Researcher: The target is a tail fiber assembly protein from Herbaspirillum: MQTFAIIEKDMVVNIVLSDDTEQLARGLAQGQRAEGLPTDSSVAIGDRYAKGKFISCDRSPAPLALDMEQVLARNKVTYTGLMTIAGMAIEPLKDAAELGQATAEELSALAAWRQYRIDLSRVNLSADPVEWPAEPSATP

The starting nanobody is: QVQLVESGGGLVQVGGSLRLSCVVSGSTSRIIETGWYRQAPGKRREMVADITLLGDTFYAGSVKGRFTISRDNAKKTSYLQMNNVKPEDTGVYYCRLVVNHEYWGQGTQVTVSS

Modelled complex:
């Protein structure tokens, strides 16, 4: 099994493994060629190949292929989960405050969790990633 | 200083199985989302699988029924179990973590041979 760079227009467009060079050659698209690579080569997609040499290029991360319906669905599920967590944190603190039983620490936590829930209600669920507000760091 | 380290990539034969791991190190607040993405040569990076805060899972249609995302919160690790792999699954697989911001691993190569 040997690693090959697939080259098109002096650009590495693929890295493949093959133990059958004739089968590999038959699988190439028009204008493509294969060049063998050493076992521990650092050649990667996006590098150039010119005059028998591979030339490294700056490799910024490839853009995401976003499915916005799926992004929105995922974000709505996450939003619902975070709102539930916030509500579960708030309700006992709210009960303590309403009954006059809350400690100073519980009142502070109640205010912090209420602010967090307000911030949650204002996030842009169509973003990827969403800028989620930070949870209150600790309850006293 | 959140760091993501992928492992488990390598060569796998068509129809075979492979398990990818992503270990999270450093201090984090609540992890909102963990995902696996892949980049096939000449294509954009695409979502493969995602697991939300409460454990809901999402999959690309091309891997549904064959791949499973899971996590072990005690080990701060997520997994992508790849079964019945196909040549089109070849690519670099990246772990994505969402807290307040997104974080990406450096990727692990998966190559499916015939």
């Amino acid at each position: 099994m040997q690693t090959f760079a697939i080259i098109e227009k002096d650009m590495v467009v693929n890295i493949v493994l093959s133990d059958d060079t004739e089968q590999l050659a038959r699988g190439l698209a028009q204008g493509q060629r294969a060049e063998g690579l050493p076992t521990d080569s650092s050649v990667a997609i996006g590098d150039r190949y010119a005059k028998g040499k591979f030339i490294s290029c700056d490799r910024s991360p490839a853009p995401l292929a976003l499915d916005m319906e799926q992004v929105l669905a995922r974000n709505k599920v996450t939003y619902t989960g975070l709102m539930t967590i916030a509500g579960m944190a708030i309700e006992p603190l709210k009960d303590a405050a309403e009954l006059g039983q809350a400690t100073a620490e519980e009142l502070s936590a109640l205010a912090a969790w209420r602010q967090y829930r307000i911030d949650l209600s204002r996030v842009n669920l169509s973003a990827d990633p969403v800028e989620w507000p930070a949870e209150p760091s600790a309850t006293p | 200083q959140v760091q993501l380290v992928e492992s488990g990539g390598g060569l796998v034969q068509v129809g075979g199985s492979l398990r990818l791991s992503c270990v999270v190190s450093g201090s984090t607040s609540r992890i909102i989302e963990t995902g696996w993405y892949r980049q096939a040569p000449g294509k954009r990076r695409e979502m493969v699988a995602d697991i939300t805060l409460l454990g809901d899972t999402f999959y690309a249609g091309s891997v549904k029924g064959r791949f499973t995302i899971s996590r072990d919160n005690a080990k701060k690790t997520s997994y992508l179990q790849m079964n019945n792999v196909k040549p089109e699954d070849t690519g670099v697989y990246y772990c994505r973590l969402v807290v307040n911001h997104e974080y990406w691993g450096q990727g692990t190569q998966v190559t499916v041979s015939s």

How does it sit?

Modeller: Every structure, and every gain, loss or tie, is a computed estimate rather than a measurement. Numbering runs sequentially along each chain, without an antibody scheme. The binder's CDR1 and CDR2 lie along a target helix, where binder Glu33 and Asp50 form salt bridges with target Arg74. CDR3 reaches target Asp128 and Pro129, while the framework holds the target loop from Pro63 to Ala65, partly through backbone hydrogen bonds.

Researcher: The first candidate is L53V, in CDR2. What does the leucine touch, and what follows?

Modeller: It rests against target Gly81, Leu82 and Ile85. Predicted affinity rises sharply, making this the running best. Valine keeps those partners, but the pose shifts and binder Glu33 gains target Thr78. The shorter side chain may let the binder settle closer to the helix.

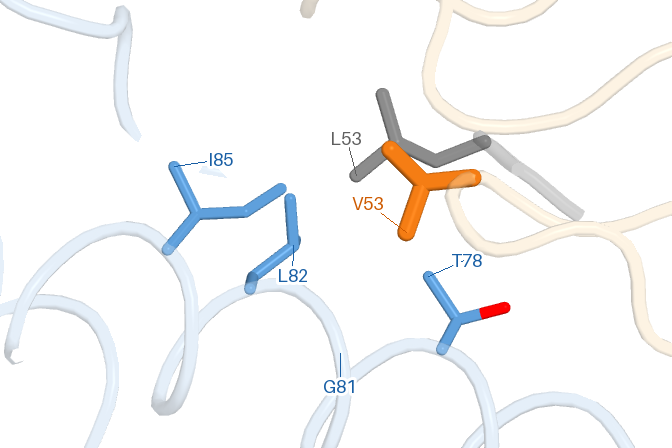
L53V beside target Thr78, Gly81, Leu82 and Ile85, with the old side chain gray, the new orange and the target blue. Dashes in these pictures mark polar contacts in a single prediction; the text counts only contacts that most of the models share.

Researcher: What about N100S, where the CDR3 asparagine grazes target Trp132 and Ala134?

Modeller: Predicted affinity holds steady, so it is not kept. Serine also only skims that loop, which probably leaves little to gain or lose.

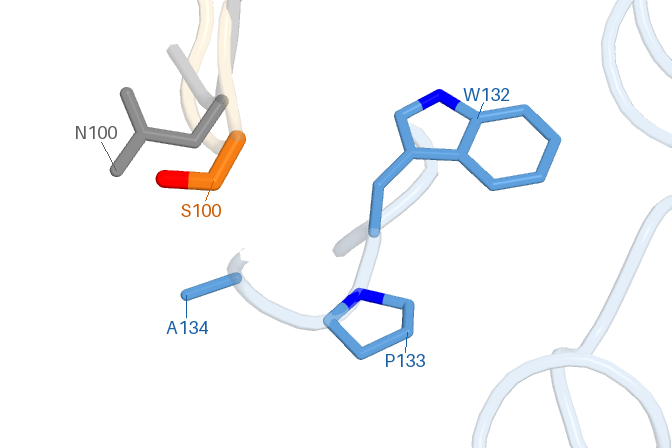
N100S beside target Trp132, Pro133 and Ala134.

Researcher: Next is I32M/E33S/V53E/D56V. Ile32 touches target Leu82 and Trp132, Glu33 holds Arg74 and Thr78, Val53 meets the helix, and Asp56 touches Val77.

Modeller: Predicted affinity falls steeply, and no reliable pose emerges. Putting a charge against the nonpolar patch at target Leu82 and Ile85 could be costly, but the substitutions cannot be separated.

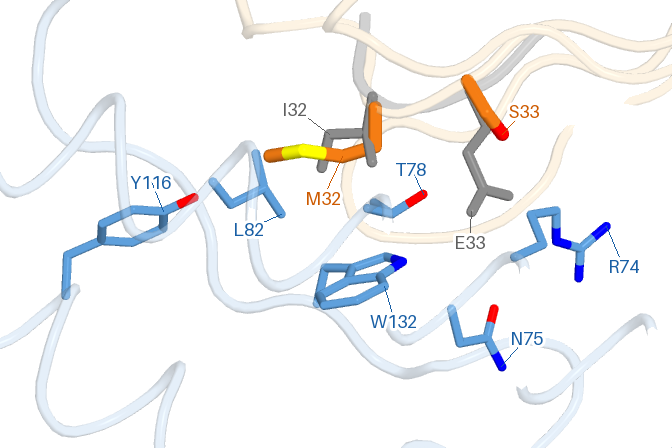
I32M and E33S laid onto the earlier pose, near target Arg74, Thr78, Leu82 and Trp132.

Researcher: And R30L/E33K/D56L/F58W? Besides Glu33 and Asp56, it replaces Arg30, which touches target Ile85 and pairs with Glu135, and Phe58, which covers Ala73, Arg74 and Val77.

Modeller: The fall in predicted affinity is large, and the binder's placement is uncertain. Two salt-bridging residues go, and lysine could repel target Arg74, though no single cause is established.

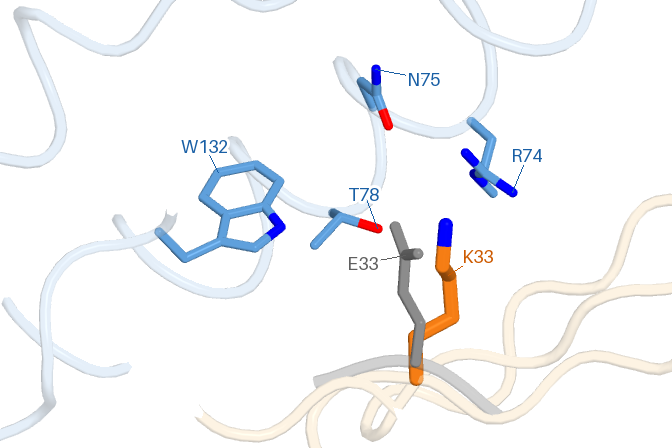
E33K laid onto the earlier pose, near target Arg74, Asn75, Thr78 and Trp132.

Researcher: V99T changes a CDR3 residue without steady target contact. Does it matter?

Modeller: Predicted affinity rises, and this becomes the running best. Threonine brushes target Trp132, and binder Asn100 now rests on Ala134. A polar side chain of similar shape may position the loop better.

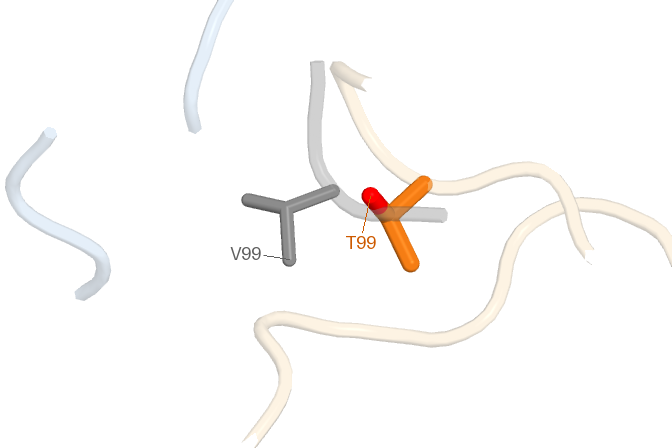
V99T, with no target residue close enough to be drawn.

Researcher: With Asn100 now against target Ala134, how does N100S fare?

Modeller: There is no real change in predicted affinity, and asparagine stays. Serine makes the same contact, so either seems adequate.

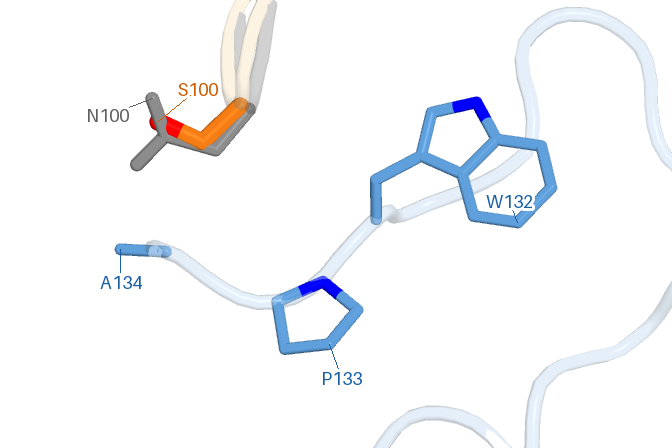
N100S near target Trp132, Pro133 and Ala134, with the old binder laid onto the new pose.

Researcher: Consider V53I/D56G/N100S/E102L. The old residues touch, respectively, the target patch around Leu82, then Val77, Ala134 and Pro129.

Modeller: Predicted affinity falls. Ile53 misses target Leu82, Gly56 has no steady partner, and binder Leu54 loses Ile85, although Trp104 gains Pro61. Looser CDR2 packing is a plausible cause.

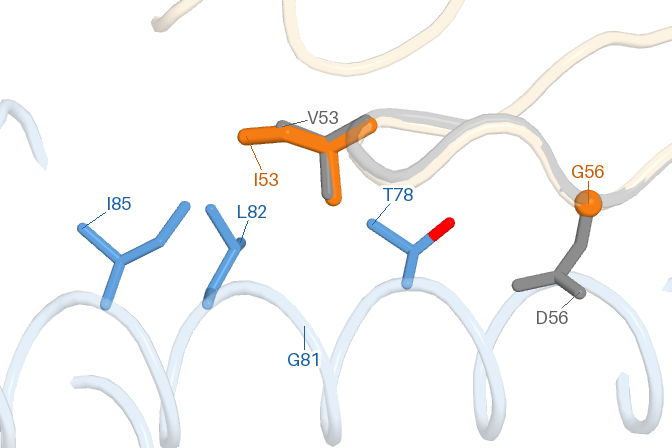
V53I and D56G near target Gly81, Leu82 and Ile85, with the old binder laid onto the new pose.

Researcher: What does E102L do alone, replacing the glutamate against target Pro129?

Modeller: It leaves predicted affinity level and is dropped. Leucine touches the same proline, suggesting that this contact needs no charge and that the previous loss arose elsewhere.

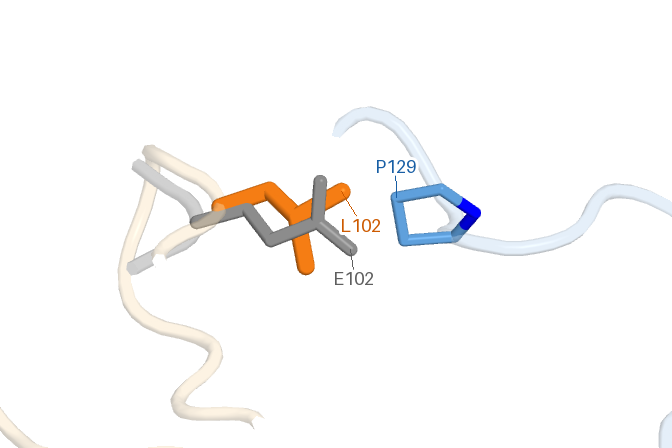
E102L beside target Pro129.

Researcher: Now T28V/T34M/T52V/N100S. In CDR1, Thr28 and Thr34 lack steady contacts. Thr52 grazes target Arg74, Val77 and Thr78, and Asn100 meets Ala134.

Modeller: Predicted affinity rises, and all four enter the running best. Val52 presses against target Arg74, Ser100 keeps Ala134, and Val28 and Met34 still have no steady partner. Binder Glu33 loses packing with Thr78, and Phe58 with Ala73. Valine may suit the arginine's nonpolar stem, but internal effects of the CDR1 substitutions could also contribute.

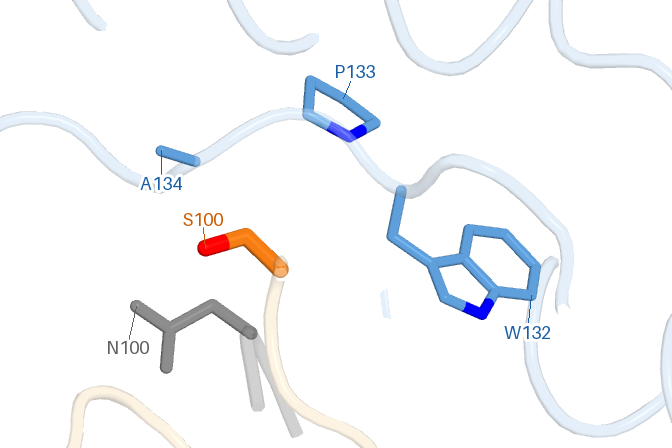
N100S beside target Trp132, Pro133 and Ala134.

Researcher: What of R30H/D56R/F58Y/Y59R? Arg30 pairs with target Glu135, Asp56 and Phe58 lie on the helix, and Tyr59's backbone hydrogen-bonds to Gln70.

Modeller: Here predicted affinity falls a long way, with no dependable pose. Giving up the salt bridge while adding positive charge near target Arg74 may be responsible.

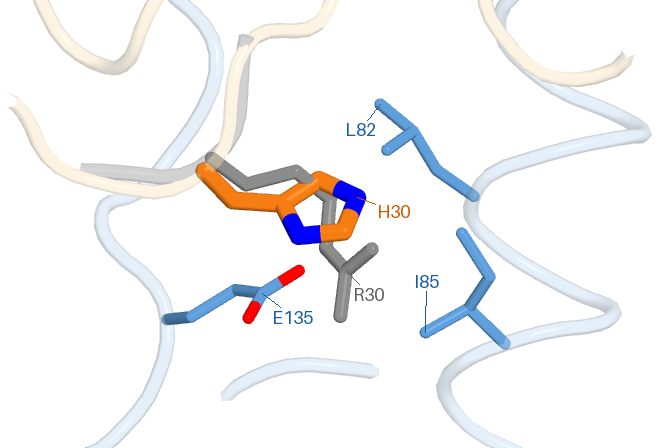
R30H laid onto the earlier pose, near target Leu82, Ile85 and Glu135.

Researcher: I32V shortens the side chain touching target Leu82 and Trp132. What happens?

Modeller: Predicted affinity is essentially unchanged, so isoleucine stays. Valine reaches both partners, apparently without needing the extra carbon.

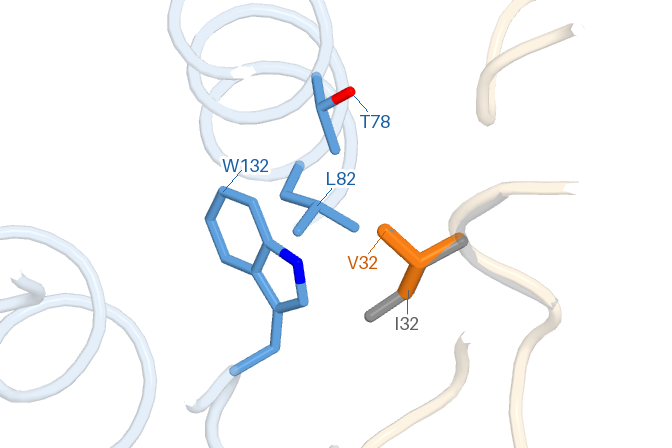
I32V near target Thr78, Leu82 and Trp132, with the old binder laid onto the new pose.

Researcher: And I32P, at that same contact?

Modeller: Predicted affinity again stays level, and the running best stands. Proline keeps both partners. Binder Glu33 gains packing with target Thr78 and Trp132, and Val52 with Thr78, while Ser100 loses Ala134. These shifts may offset each other.

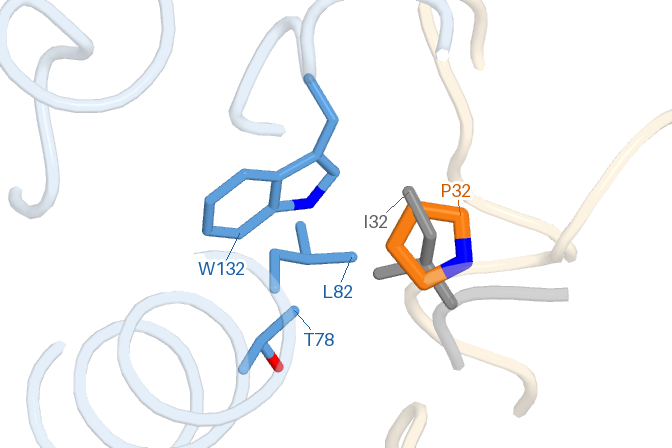
I32P beside target Thr78, Leu82 and Trp132.

Researcher: Next is D50L/R96Y/V98S/S100I. Asp50 pairs with target Arg74, and Arg96 with Asp128, despite lying near Arg74's like charge. Val98 touches Pro129, and Ser100 touches Ala134.

Modeller: Predicted affinity falls. Leu50 still touches target Arg74 but cannot pair with it, Ile100 keeps Ala134, and Tyr96 and Ser98 lose steady contact. Binder Tyr37 also loses its hydrogen bond to Arg74. The thinner polar network probably contributes.

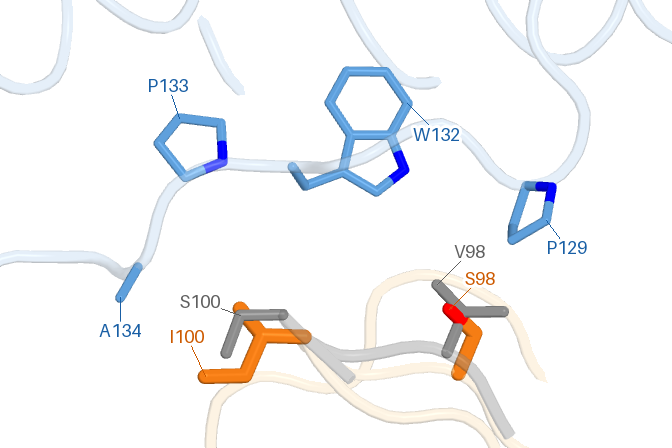
S100I and V98S near target Pro129, Trp132, Pro133 and Ala134.

Researcher: Does E102D alter anything, with a shorter acid in place of the one at target Pro129?

Modeller: Predicted affinity hardly moves, and glutamate stays. Aspartate keeps the contact, as leucine does, so the position seems tolerant.

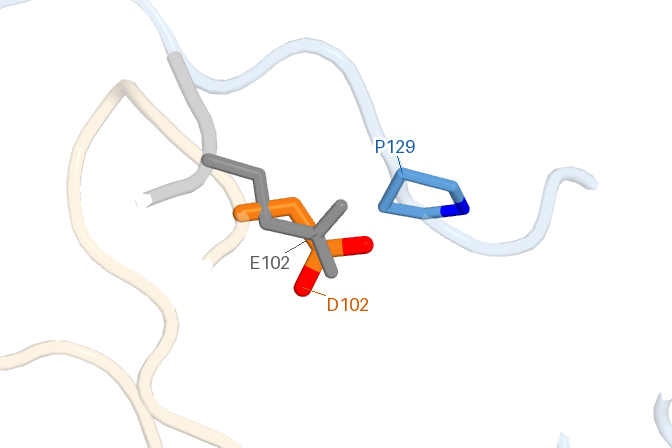
E102D beside target Pro129.

Researcher: How about E33Y/L54D/R96H/S100G? Glu33 bonds to target Arg74 and Thr78, Leu54 covers Gly81 and Ile85, Arg96 pairs with Asp128, and Ser100 meets Ala134.

Modeller: Predicted affinity falls heavily, and the pose shifts. Tyr33 touches the same partners without the polar bonds, Asp54 and Gly100 only skim the target, and His96 has no steady contact. Binder Arg45 loses its backbone bond to target Pro63. An acid replacing nonpolar packing, together with lost salt bridges, may unseat the binder.

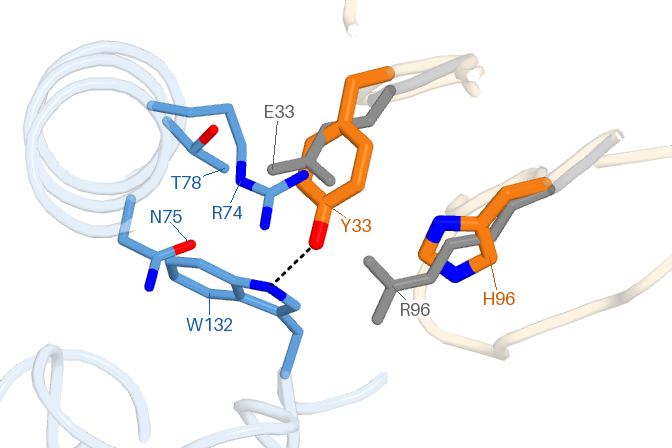
E33Y and R96H near target Arg74, Thr78 and Trp132, with the old binder laid onto the new pose.

Researcher: E33H changes only that glutamate, bonded to target Arg74 and Thr78. What is the result?

Modeller: Predicted affinity is about the same, and it is not adopted. Histidine lies against Arg74 without either bond. Binder Tyr37 loses its hydrogen bond too, while Phe58 regains target Ala73. This salt bridge therefore looks dispensable, perhaps because binder Asp50 remains.

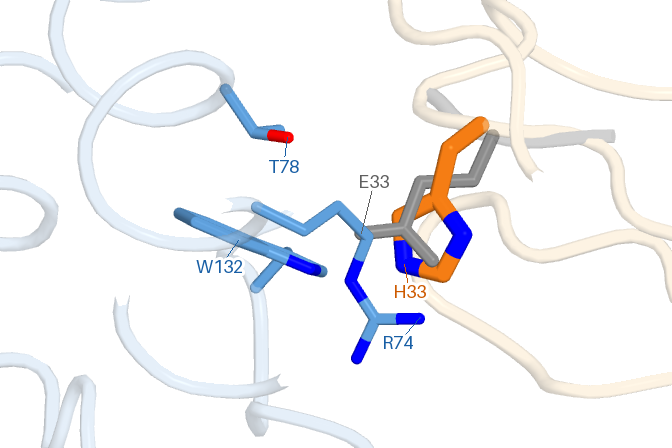
E33H near target Arg74, Thr78 and Trp132, with the old binder laid onto the new pose.

Researcher: What about I32L, reshaping the side chain against target Leu82 and Trp132?

Modeller: It makes no appreciable difference to predicted affinity and is left out. Leucine keeps both contacts, so exact shape seems secondary here.

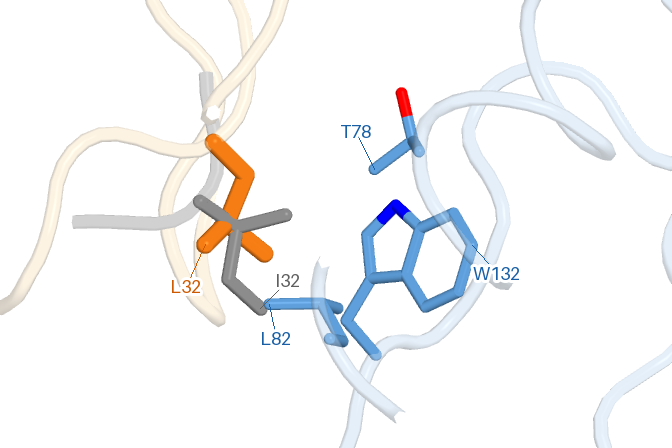
I32L beside target Thr78, Leu82 and Trp132.

Researcher: And R30Y/R96Q/V98L/T99W? The arginines pair with target Glu135 and Asp128, Val98 touches Pro129, and Thr99 brushes Trp132.

Modeller: Predicted affinity falls drastically, and no trustworthy pose is found. Losing both salt bridges while enlarging CDR3 side chains could explain it.

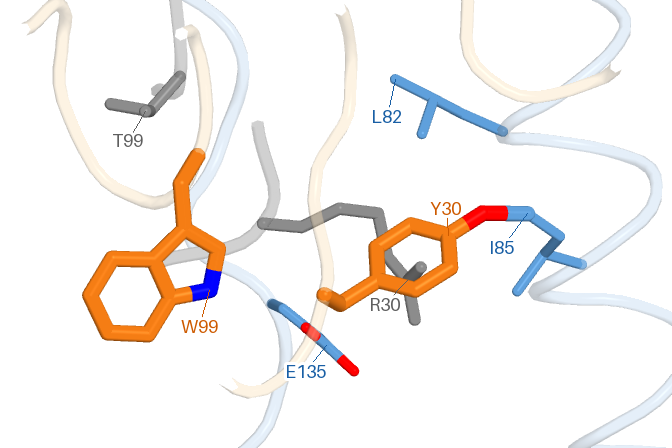
R30Y and T99W laid onto the earlier pose, with target Leu82, Ile85 and Glu135.

Researcher: Which design is best overall?

Modeller: The one carrying T28V/T34M/T52V/L53V/V99T/N100S. Its predicted affinity is far above the start's, and its modelled interface is confident: QVQLVESGGGLVQVGGSLRLSCVVSGSVSRIIEMGWYRQAPGKRREMVADIVVLGDTFYAGSVKGRFTISRDNAKKTSYLQMNNVKPEDTGVYYCRLVTSHEYWGQGTQVTVSS

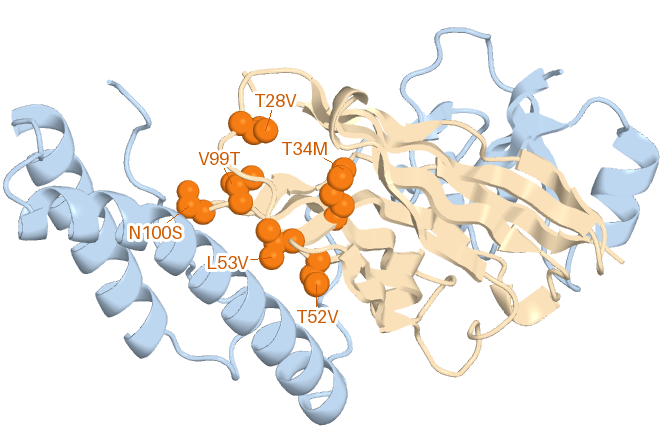
The final complex, target pale blue and binder pale orange, with changed side chains as orange spheres.

Researcher: So what does this target want from a binder?

Modeller: The predictions favor nonpolar side chains along the target helix: a compact valine at binder position 53, with Leu54, Val52 and Phe58 around it, and a small or medium nonpolar residue at 32. They favor threonine over valine at 99. Around target Arg74, the best design keeps binder Asp50, Tyr37 and Glu33, though histidine can replace the last. Its framework residues Arg44, Arg45 and Trp104 hold the target loop around Leu64.

Binder Arg30 and Arg96, pairing with target Glu135 and Asp128, look worth keeping, although they change only alongside other residues. Positions 100 and 102 tolerate the single substitutions tried. With the same caution about combined substitutions, the predictions favor avoiding acids at 53 and 54, extra positive charge near target Arg74, and the removal of several salt bridges at once.